Student: One aspartate on this target is touched by all three binding loops of the nanobody I'm studying. The target is a NIPSNAP domain-containing protein from Erythrobacteraceae.
Target sequence: MFKFTKLLAASATLALLATPAQAQEAEEARTSYRITMIDLADGADNRWAELQETMFAPARAAAGLAPVTVHWVMMNPDYDLMLVMELPRGMSTFDTHANAERESFFAELARMAGSDEAMEALGAEYDELIEDELVLFTHTHP
Starting nanobody: QVQLVESGGGLVQAEGSLRLSCLVSGDTFGRYALGWYRQAPGKQREFVARIFGSGRTKYADSVRGRFTISKDNSKKTLYLQMGSLQPEDTAVYYCRLGGFLSYWGQGTQVTVSS

Predicted starting complex, target first:
């Protein structure tokens, strides 16, 4: 008999306490993305893809980060690629104190490169493959 | 860890000249690409010029022949020499270290009056 009274009181209390928490959870459930549009240098397609497959994707996986989704753009004169990266902590990921994901990625990439000189050579080469880029930050609504 | 500090912006008359500087802190200068971008009020940030680790340069069509990008490795400084300036060159100019590392400066205002 008294167990039903507890359930009713708990239900009313949870409903009142849940409203601000539900709004907070719904706001936090919004998925954010970094979209990078890339214009590749002439003839860079195969090398860009090779670096992605042999270096960058493995380094992200070793760092425990979600893979970047790669779209080869069709019927657009300005860009060859659209990269979609999910932001697990939303826009706070780009706070200078919240760059832990970036640091982990570069640490794994440096380990794979094998030396500081190799890491700089990789970065200099990658820069040569990119003619231009545009970064967009987006979110979805559930 | 890496800082980029732009300087040399200001107010200049049309057809005038200006030289921007970007001091790069850290040991990454000279191997990675360095570049200039600009953003006018109400517009997207746009590419202006880039110098690669190889020494190769690239310019936006709108500035080709008027602007010159260069660097001084001993001073760890990137330059943009801007000539034949027009009112449409008015913008905040940003220095960038590479696409790979992707560090940005805070920007310097350039205003070209007619």
């Amino acid at each position: 008999m008294f167990k039903f009274t507890k359930l009713l009181a708990a239900s009313a209390t949870l409903a009142l306490l849940a409203t601000p928490a539900q709004a907070q959870e719904a706001e936090e459930a919004r998925t954010s993305y970094r979209i990078t549009m890339i214009d590749l240098a002439d003839g860079a397609d195969n090398r860009w893809a090779e670096l992605q497959e042999t270096m960058f994707a493995p380094a992200r996986a070793a760092a425990g980060l979600a893979p970047v989704t790669v779209h080869w753009v069709m019927m657009n004169p300005d860009y060859d690629l659209m990269l979609v990266m999910e932001l697990p902590r939303g826009m706070s990921t780009f706070d200078t104190h919240a760059n832990a994901e970036r640091e982990s990625f570069f640490a794994e990439l440096a380990r794979m490169a094998g030396s500081d000189e190799a890491m700089e050579a990789l970065g200099a080469e990658y820069d040569e493959l990119i003619e231009d880029e545009l970064v967009l930050f987006t979110h979805t609504h559930p | 860890q890496v800082q980029l500090v732009e300087s040399g912006g200001g107010l200049v008359q049309a057809e005038g000249s200006l030289r921007l500087s970007c001091l790069v802190s850290g040991d990454t200068f000279g191997r990675y690409a360095l570049g200039w971008y600009r953003q006018a009020p109400g517009k997207q940030r746009e590419f202006v010029a880039r110098i690669f680790g190889s020494g190769r340069t690239k310019y936006a069509d709108s500035v080709r022949g008027r602007f010159t990008i260069s660097k001084d490795n001993s001073k760890k400084t990137l330059y943009l020499q801007m000539g034949s300036l027009q009112p449409e060159d008015t913008a905040v100019y940003y220095c960038r270290l590479g696409g790979f590392l992707s560090y940005w400066g805070q920007g310097t205002q350039v205003t070209v009056s007619s």
The aspartate is Asp127. What surrounds it?

Tutor: Mostly acid. The target's Glu120, Glu128, Glu131, Asp132 and Glu133 lie nearby, and the nanobody's Arg31, Arg50, Arg56, Lys58 and Arg96 face that side. Next to it is a greasy patch, including the target's Phe56, Phe106, Leu109, Met119 and Tyr126, where the nanobody's Phe100 sits. The target's Arg102 lies at the edge, near Leu101 and Tyr103. Every pose and every verdict here is computed from predicted structures; nothing has been measured.

Student: The first trial makes two changes in CDR3, Phe100Tyr and Tyr103His. Phe100 fills the greasy patch, and Tyr103 hydrogen-bonds to the target's Arg102. What happens?

Tutor: The pair comes out far behind in the prediction, so the starting design remains the working design. The model doesn't settle on a pose it can trust, so there are no new contacts to compare. Tyr100 would bring a polar hydroxyl into a greasy patch, which may hurt, but the two changes can't be separated here.

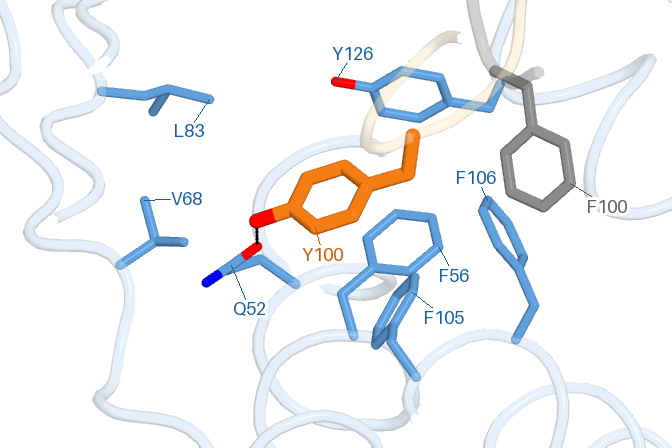
Phe100Tyr in close-up, with the old side chain gray, the new one orange and target residues including Phe56, Phe106 and Tyr126 blue. The close-ups each come from a single predicted structure, whose polar contacts are dashed; the discussion ignores those that don't recur across predictions.

Student: Next is Leu101Ser, also in CDR3. Leu101 rests against the target's Phe106, and its backbone hydrogen-bonds to Arg102.

Tutor: The modelled interaction gets weaker, and the working design stays as it was. Ser101 loses both contacts and keeps only a glancing touch on Arg102. Neighbouring Phe100 also loses its backbone hydrogen bond to Asp127. Small new contacts from Tyr32 and Arg56 don't make up for this. Probably serine is too small and polar to replace leucine against a phenylalanine.

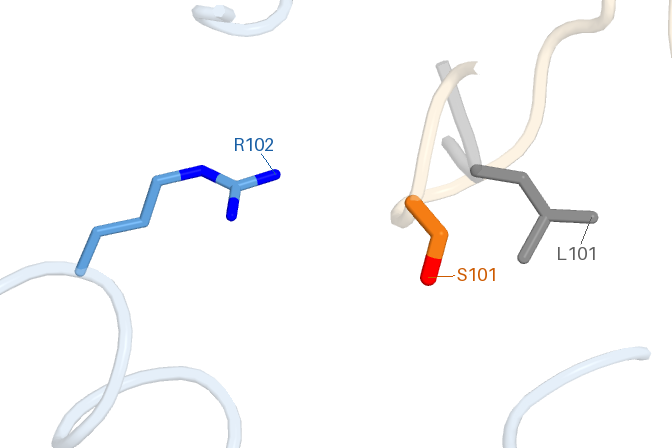
Leu101Ser beside the target's Arg102, with the old binder laid onto the new pose.

Student: Then Arg50Ser in CDR2. The arginine's side chain hydrogen-bonds to the backbone of the target's Glu131.

Tutor: This one is about level with the working design, which is kept. Ser50 has no lasting contact with the target, yet the prediction barely changes. The whole pose is different, though, so a residue-by-residue comparison can't say why the loss is tolerated.

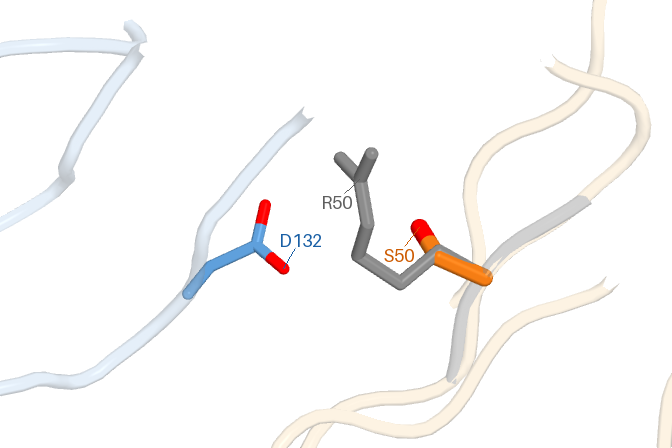
Arg50Ser near the target's Asp132, with the old binder laid onto the new pose.

Student: Staying in CDR2, the next trial is Phe52Trp. Phe52 lies against the target's Asp127 and Glu128.

Tutor: It comes out ahead in the prediction, and Trp52 is carried forward into the working design. The new side chain hydrogen-bonds to the backbone of Asp127 and Ile130 and rests against Glu128 and Glu131. Arg50 also gains a salt bridge with the target's Asp132. A likely reason is that tryptophan is larger than phenylalanine and has a ring nitrogen that can hydrogen-bond, while phenylalanine's ring has no such group.

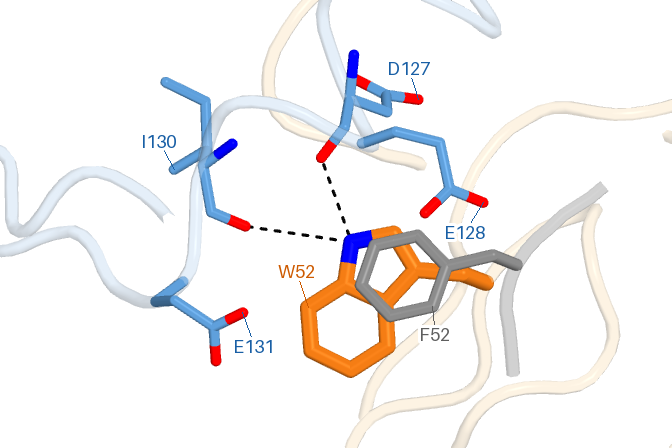
Phe52Trp among the target's Asp127, Glu128, Ile130 and Glu131.

Student: With Trp52 in place, the neighbouring residue changes: Gly53Ala. Gly53 only grazes the target's Glu128.

Tutor: The modelled interaction weakens, so Gly53 stays. Ala53 itself makes no steady contact, and the visible losses are around it: Arg50's salt bridge with Asp132, Trp52's hydrogen bond to the Ile130 backbone, and Ser54's backbone hydrogen bond to Glu128. Even one added methyl may be enough bulk to disturb this part of the loop.

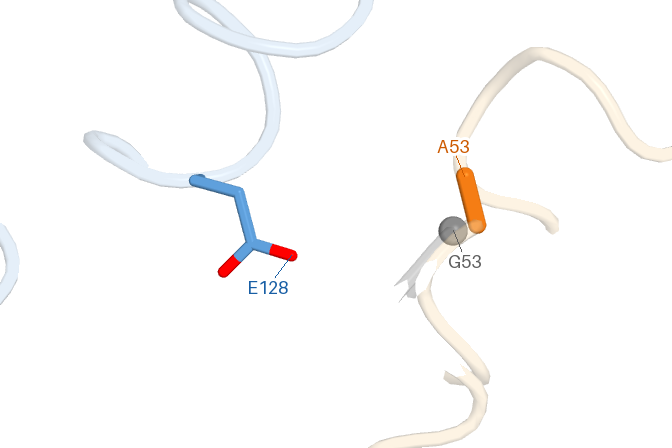
Gly53Ala near the target's Glu128.

Student: Now a pair in two loops: Ala33Ser in CDR1 and Leu101Met in CDR3. Ala33 lies against Asp127 and hydrogen-bonds to it through its backbone.

Tutor: Together they fall behind the working design, which doesn't change. Ser33 keeps the backbone hydrogen bond and adds one from its side chain. Met101 still rests against the target's Phe106 but loses the backbone hydrogen bond to Arg102. Tyr32 also leaves Glu120, and Arg50 swaps its salt bridge from Asp132 to Asp127. The lost Arg102 bond may matter, but this trial can't say which change does the harm.

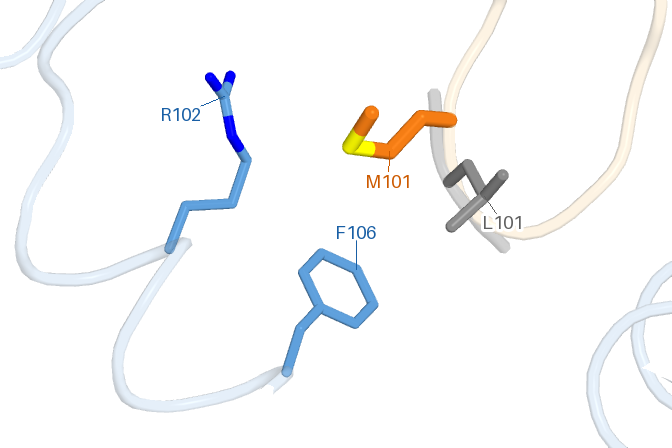
Leu101Met with the target's Arg102 and Phe106.

Student: Next is Tyr32Leu in CDR1. Tyr32 rests against the target's Glu120 and Gly123.

Tutor: That is predicted to bind less well, and Tyr32 is kept. Leu32 stays on Gly123 and reaches Ala124, but it leaves Glu120. Elsewhere, Phe100 loses its contact with Met119 and its backbone hydrogen bond to Asp127. Leucine has neither the aromatic ring nor the hydroxyl of tyrosine, which may make it a poorer neighbour for this partly acidic surface.

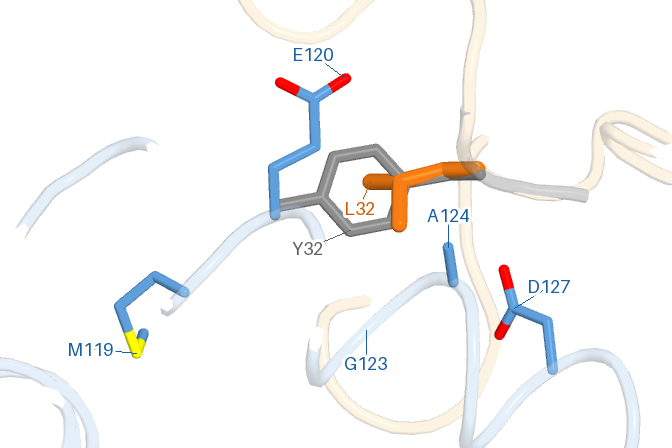
Tyr32Leu near the target's Glu120, Gly123, Ala124 and Asp127.

Student: Then two CDR3 changes at once, Gly99Trp and Ser102Asp. Gly99 offers Asp127 only a backbone hydrogen bond, and Ser102 just brushes the target's Arg34.

Tutor: The modelled interaction gets stronger, and both changes join the working design. Trp99 keeps the backbone hydrogen bond and spreads over Asp127, Ile130, Glu131, Asp132 and Glu133. Asp102 touches Arg34 as lightly as the serine did. The new contacts come from the tryptophan, whose large surface probably helps, but the two changes arrive together and the credit isn't settled.

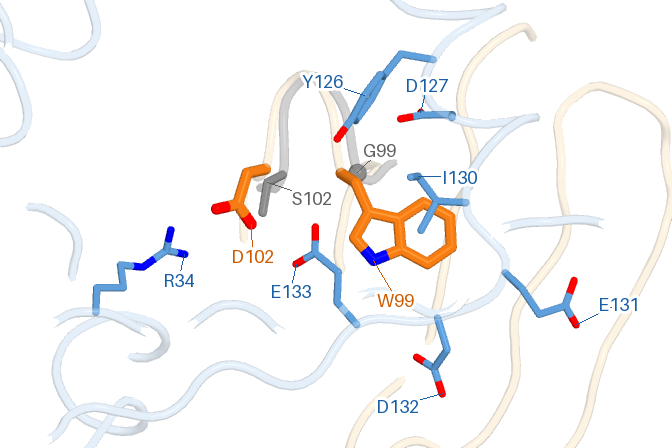
Gly99Trp and Ser102Asp among target residues including Arg34, Asp127, Ile130 and Glu133.

Student: The next trial puts glycine back with Trp99Gly and adds Phe100Tyr. Asp102 stays.

Tutor: The pair lands far behind, and the working design keeps Trp99 and Phe100. Gly99 retains its backbone hydrogen bond but gives up the whole broad contact surface. Tyr100 holds most of its greasy contacts, losing only Leu122. Asp102 gains a salt bridge with Arg34, which evidently isn't enough. The lost tryptophan surface is the clearest difference, though the tyrosine's extra polarity may contribute.

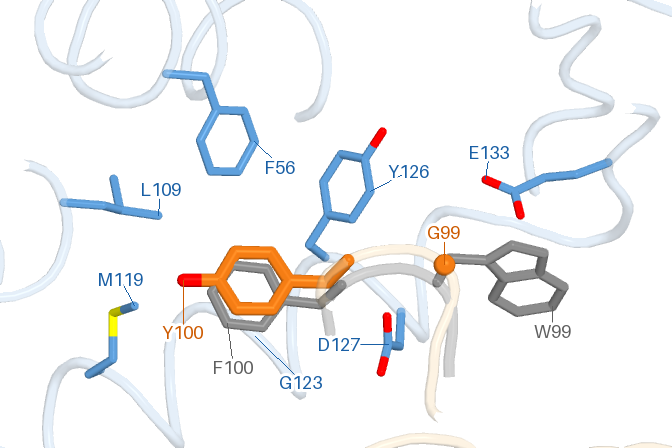
Phe100Tyr and Trp99Gly near target residues including Phe56, Met119, Tyr126 and Asp127.

Student: Now Tyr32Arg in CDR1 with Leu101Asn in CDR3. In the working design, Tyr32 also touches Ala124.

Tutor: There is no real difference in the prediction, so the working design stands. Arg32 forms a salt bridge with Asp127 but leaves Glu120 and Ala124. Asn101 still touches Phe106 and hydrogen-bonds to Arg102 through its side chain instead of its backbone. Asp102 also picks up a salt bridge with Arg102. Gains and losses may simply balance, and one change could be masking the other.

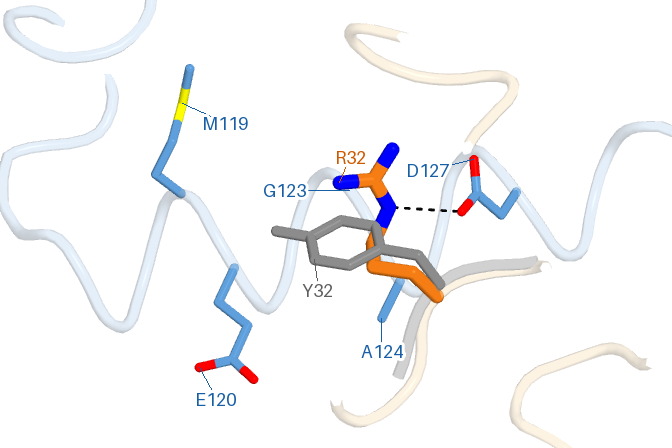
Tyr32Arg near the target's Glu120, Gly123, Ala124 and Asp127.

Student: Next, Ala33Ser alone, so its effect can be seen without a partner.

Tutor: It comes out behind, and Ala33 stays. Ser33 keeps both of the alanine's contacts with Asp127, so position 33 itself doesn't show the reason. The losses are elsewhere: Arg50 drops its contacts with Glu131 and Asp132, and Trp99 shifts from Glu131 towards Tyr126. Perhaps the added polar group slightly unsettles a close fit.

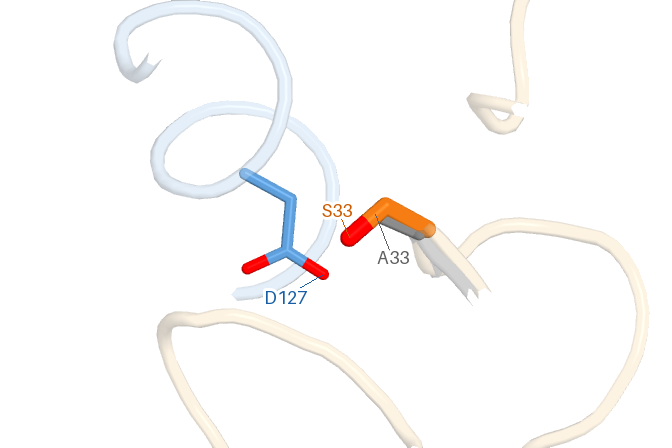
Ala33Ser beside the target's Asp127.

Student: The same position changes again, to valine, alongside a change in CDR2: Ala33Val with Arg50Lys.

Tutor: This pair is also predicted to be weaker, and neither change is kept. Val33 holds the alanine's contacts, and Lys50 keeps both the hydrogen bond to Glu131's backbone and the salt bridge with Asp132. Trp99 leaves Glu131, yet gains Tyr126 and a hydrogen bond to Ile130's backbone. These contacts don't explain the drop.

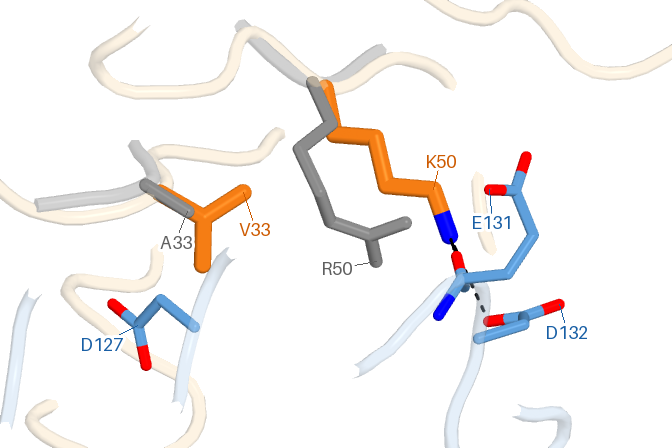
Arg50Lys and Ala33Val near the target's Asp127, Glu131 and Asp132.

Student: Then Ala33Gly with Arg56Gln. In the working design, Arg56 in CDR2 forms a salt bridge with Glu131.

Tutor: The result is far behind, so the working design is unchanged. Gln56 has no steady contact, Gly33 keeps only its backbone hydrogen bond, and the pose shifts. Arg50 loses its hold on Glu131 and Asp132, while Lys58 and Asp102 gain salt bridges. Glutamine is uncharged and can't replace arginine's salt bridge, a plausible part of the loss, but the glycine may share the blame.

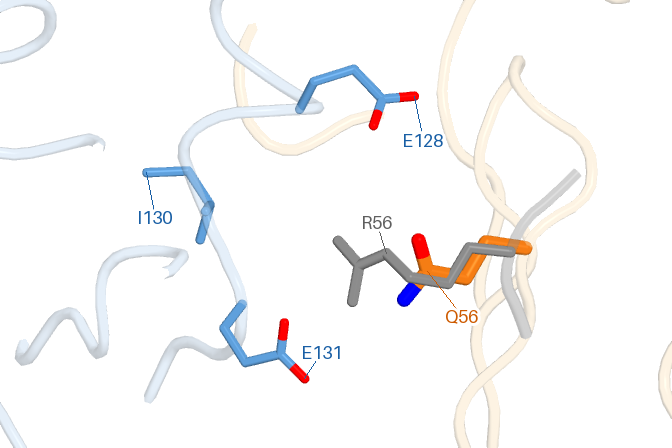
Arg56Gln near the target's Glu128, Ile130 and Glu131.

Student: Next come Tyr32Val in CDR1 and Trp52Tyr in CDR2.

Tutor: The modelled interaction gets weaker, and Tyr32 and Trp52 both remain. Val32 merely grazes Asp127, having lost Glu120, Gly123 and Ala124. Tyr52 keeps a hydrogen bond to Ile130's backbone but not the one to Asp127's, and it no longer rests against Glu131. Both replacements are smaller, which fits the reduced contact, though their effects can't be split.

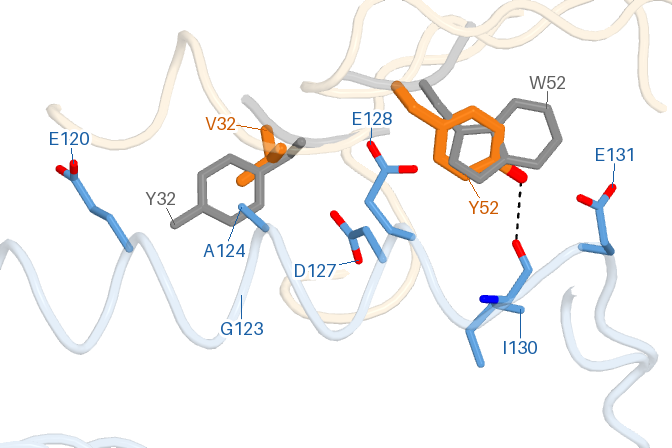
Trp52Tyr and Tyr32Val near target residues including Glu120, Asp127, Ile130 and Glu131.

Student: And Gly98Ser with Tyr103Phe, both in CDR3? Gly98 barely meets Asp127, and Tyr103 barely meets Arg102.

Tutor: They finish about level, so the working design is kept. Ser98 gains a hydrogen bond to Asp127, Phe103 rests against Arg102, and Asp102 forms a salt bridge with Arg34. More contacts appear without a predicted gain, and the contacts don't show why.

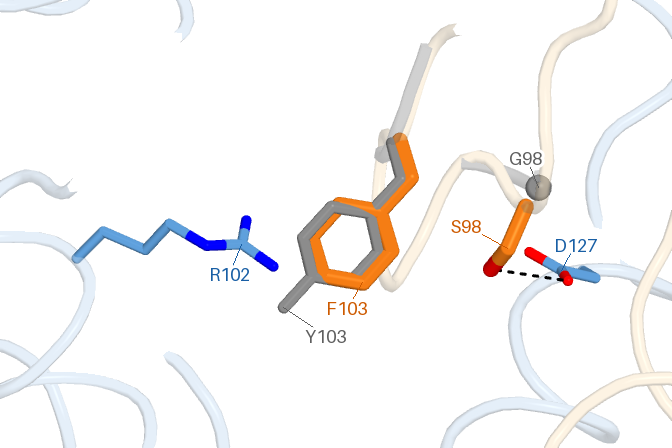
Tyr103Phe and Gly98Ser with the target's Arg102 and Asp127.

Student: So which design is best overall?

Tutor: The one carrying Phe52Trp, Gly99Trp and Ser102Asp. It is predicted to be far better than the start, with a confident modelled interface.
Best design: QVQLVESGGGLVQAEGSLRLSCLVSGDTFGRYALGWYRQAPGKQREFVARIWGSGRTKYADSVRGRFTISKDNSKKTLYLQMGSLQPEDTAVYYCRLGWFLDYWGQGTQVTVSS

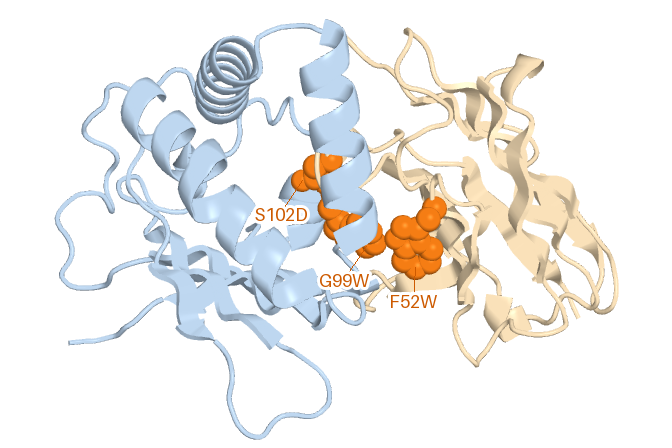
The whole final complex, with the target pale blue, the binder pale orange and the side chains that differ from the start shown as orange spheres.

Student: What does this target want from a binder, then?

Tutor: The predictions favor large aromatic side chains over the acidic ridge. Trp52 is the best supported, since it helps on its own; Trp99 looks valuable, but it arrived with Asp102 and was removed together with Phe100. At 100, keep phenylalanine in the greasy patch: tyrosine falls far behind both times, though never tested alone. At 101, a side chain that reaches Phe106 and keeps a hydrogen bond to Arg102 seems wise. Serine fails alone, while asparagine holds level in a pair.

Around the target's acids, positive charge suits the site. Arg56 appears worth keeping, with the caveat that its loss was tried alongside Ala33Gly. Position 50 is less clear, since serine there was level in the starting design. At 32, tyrosine is favored over leucine, and arginine is a possible alternative. Keep alanine at 33, where serine alone is worse and valine and glycine do poorly in pairs, and glycine at 53, where even a methyl costs something. Above all, avoid judging a change by its contact count: several changes here add contacts without any predicted gain.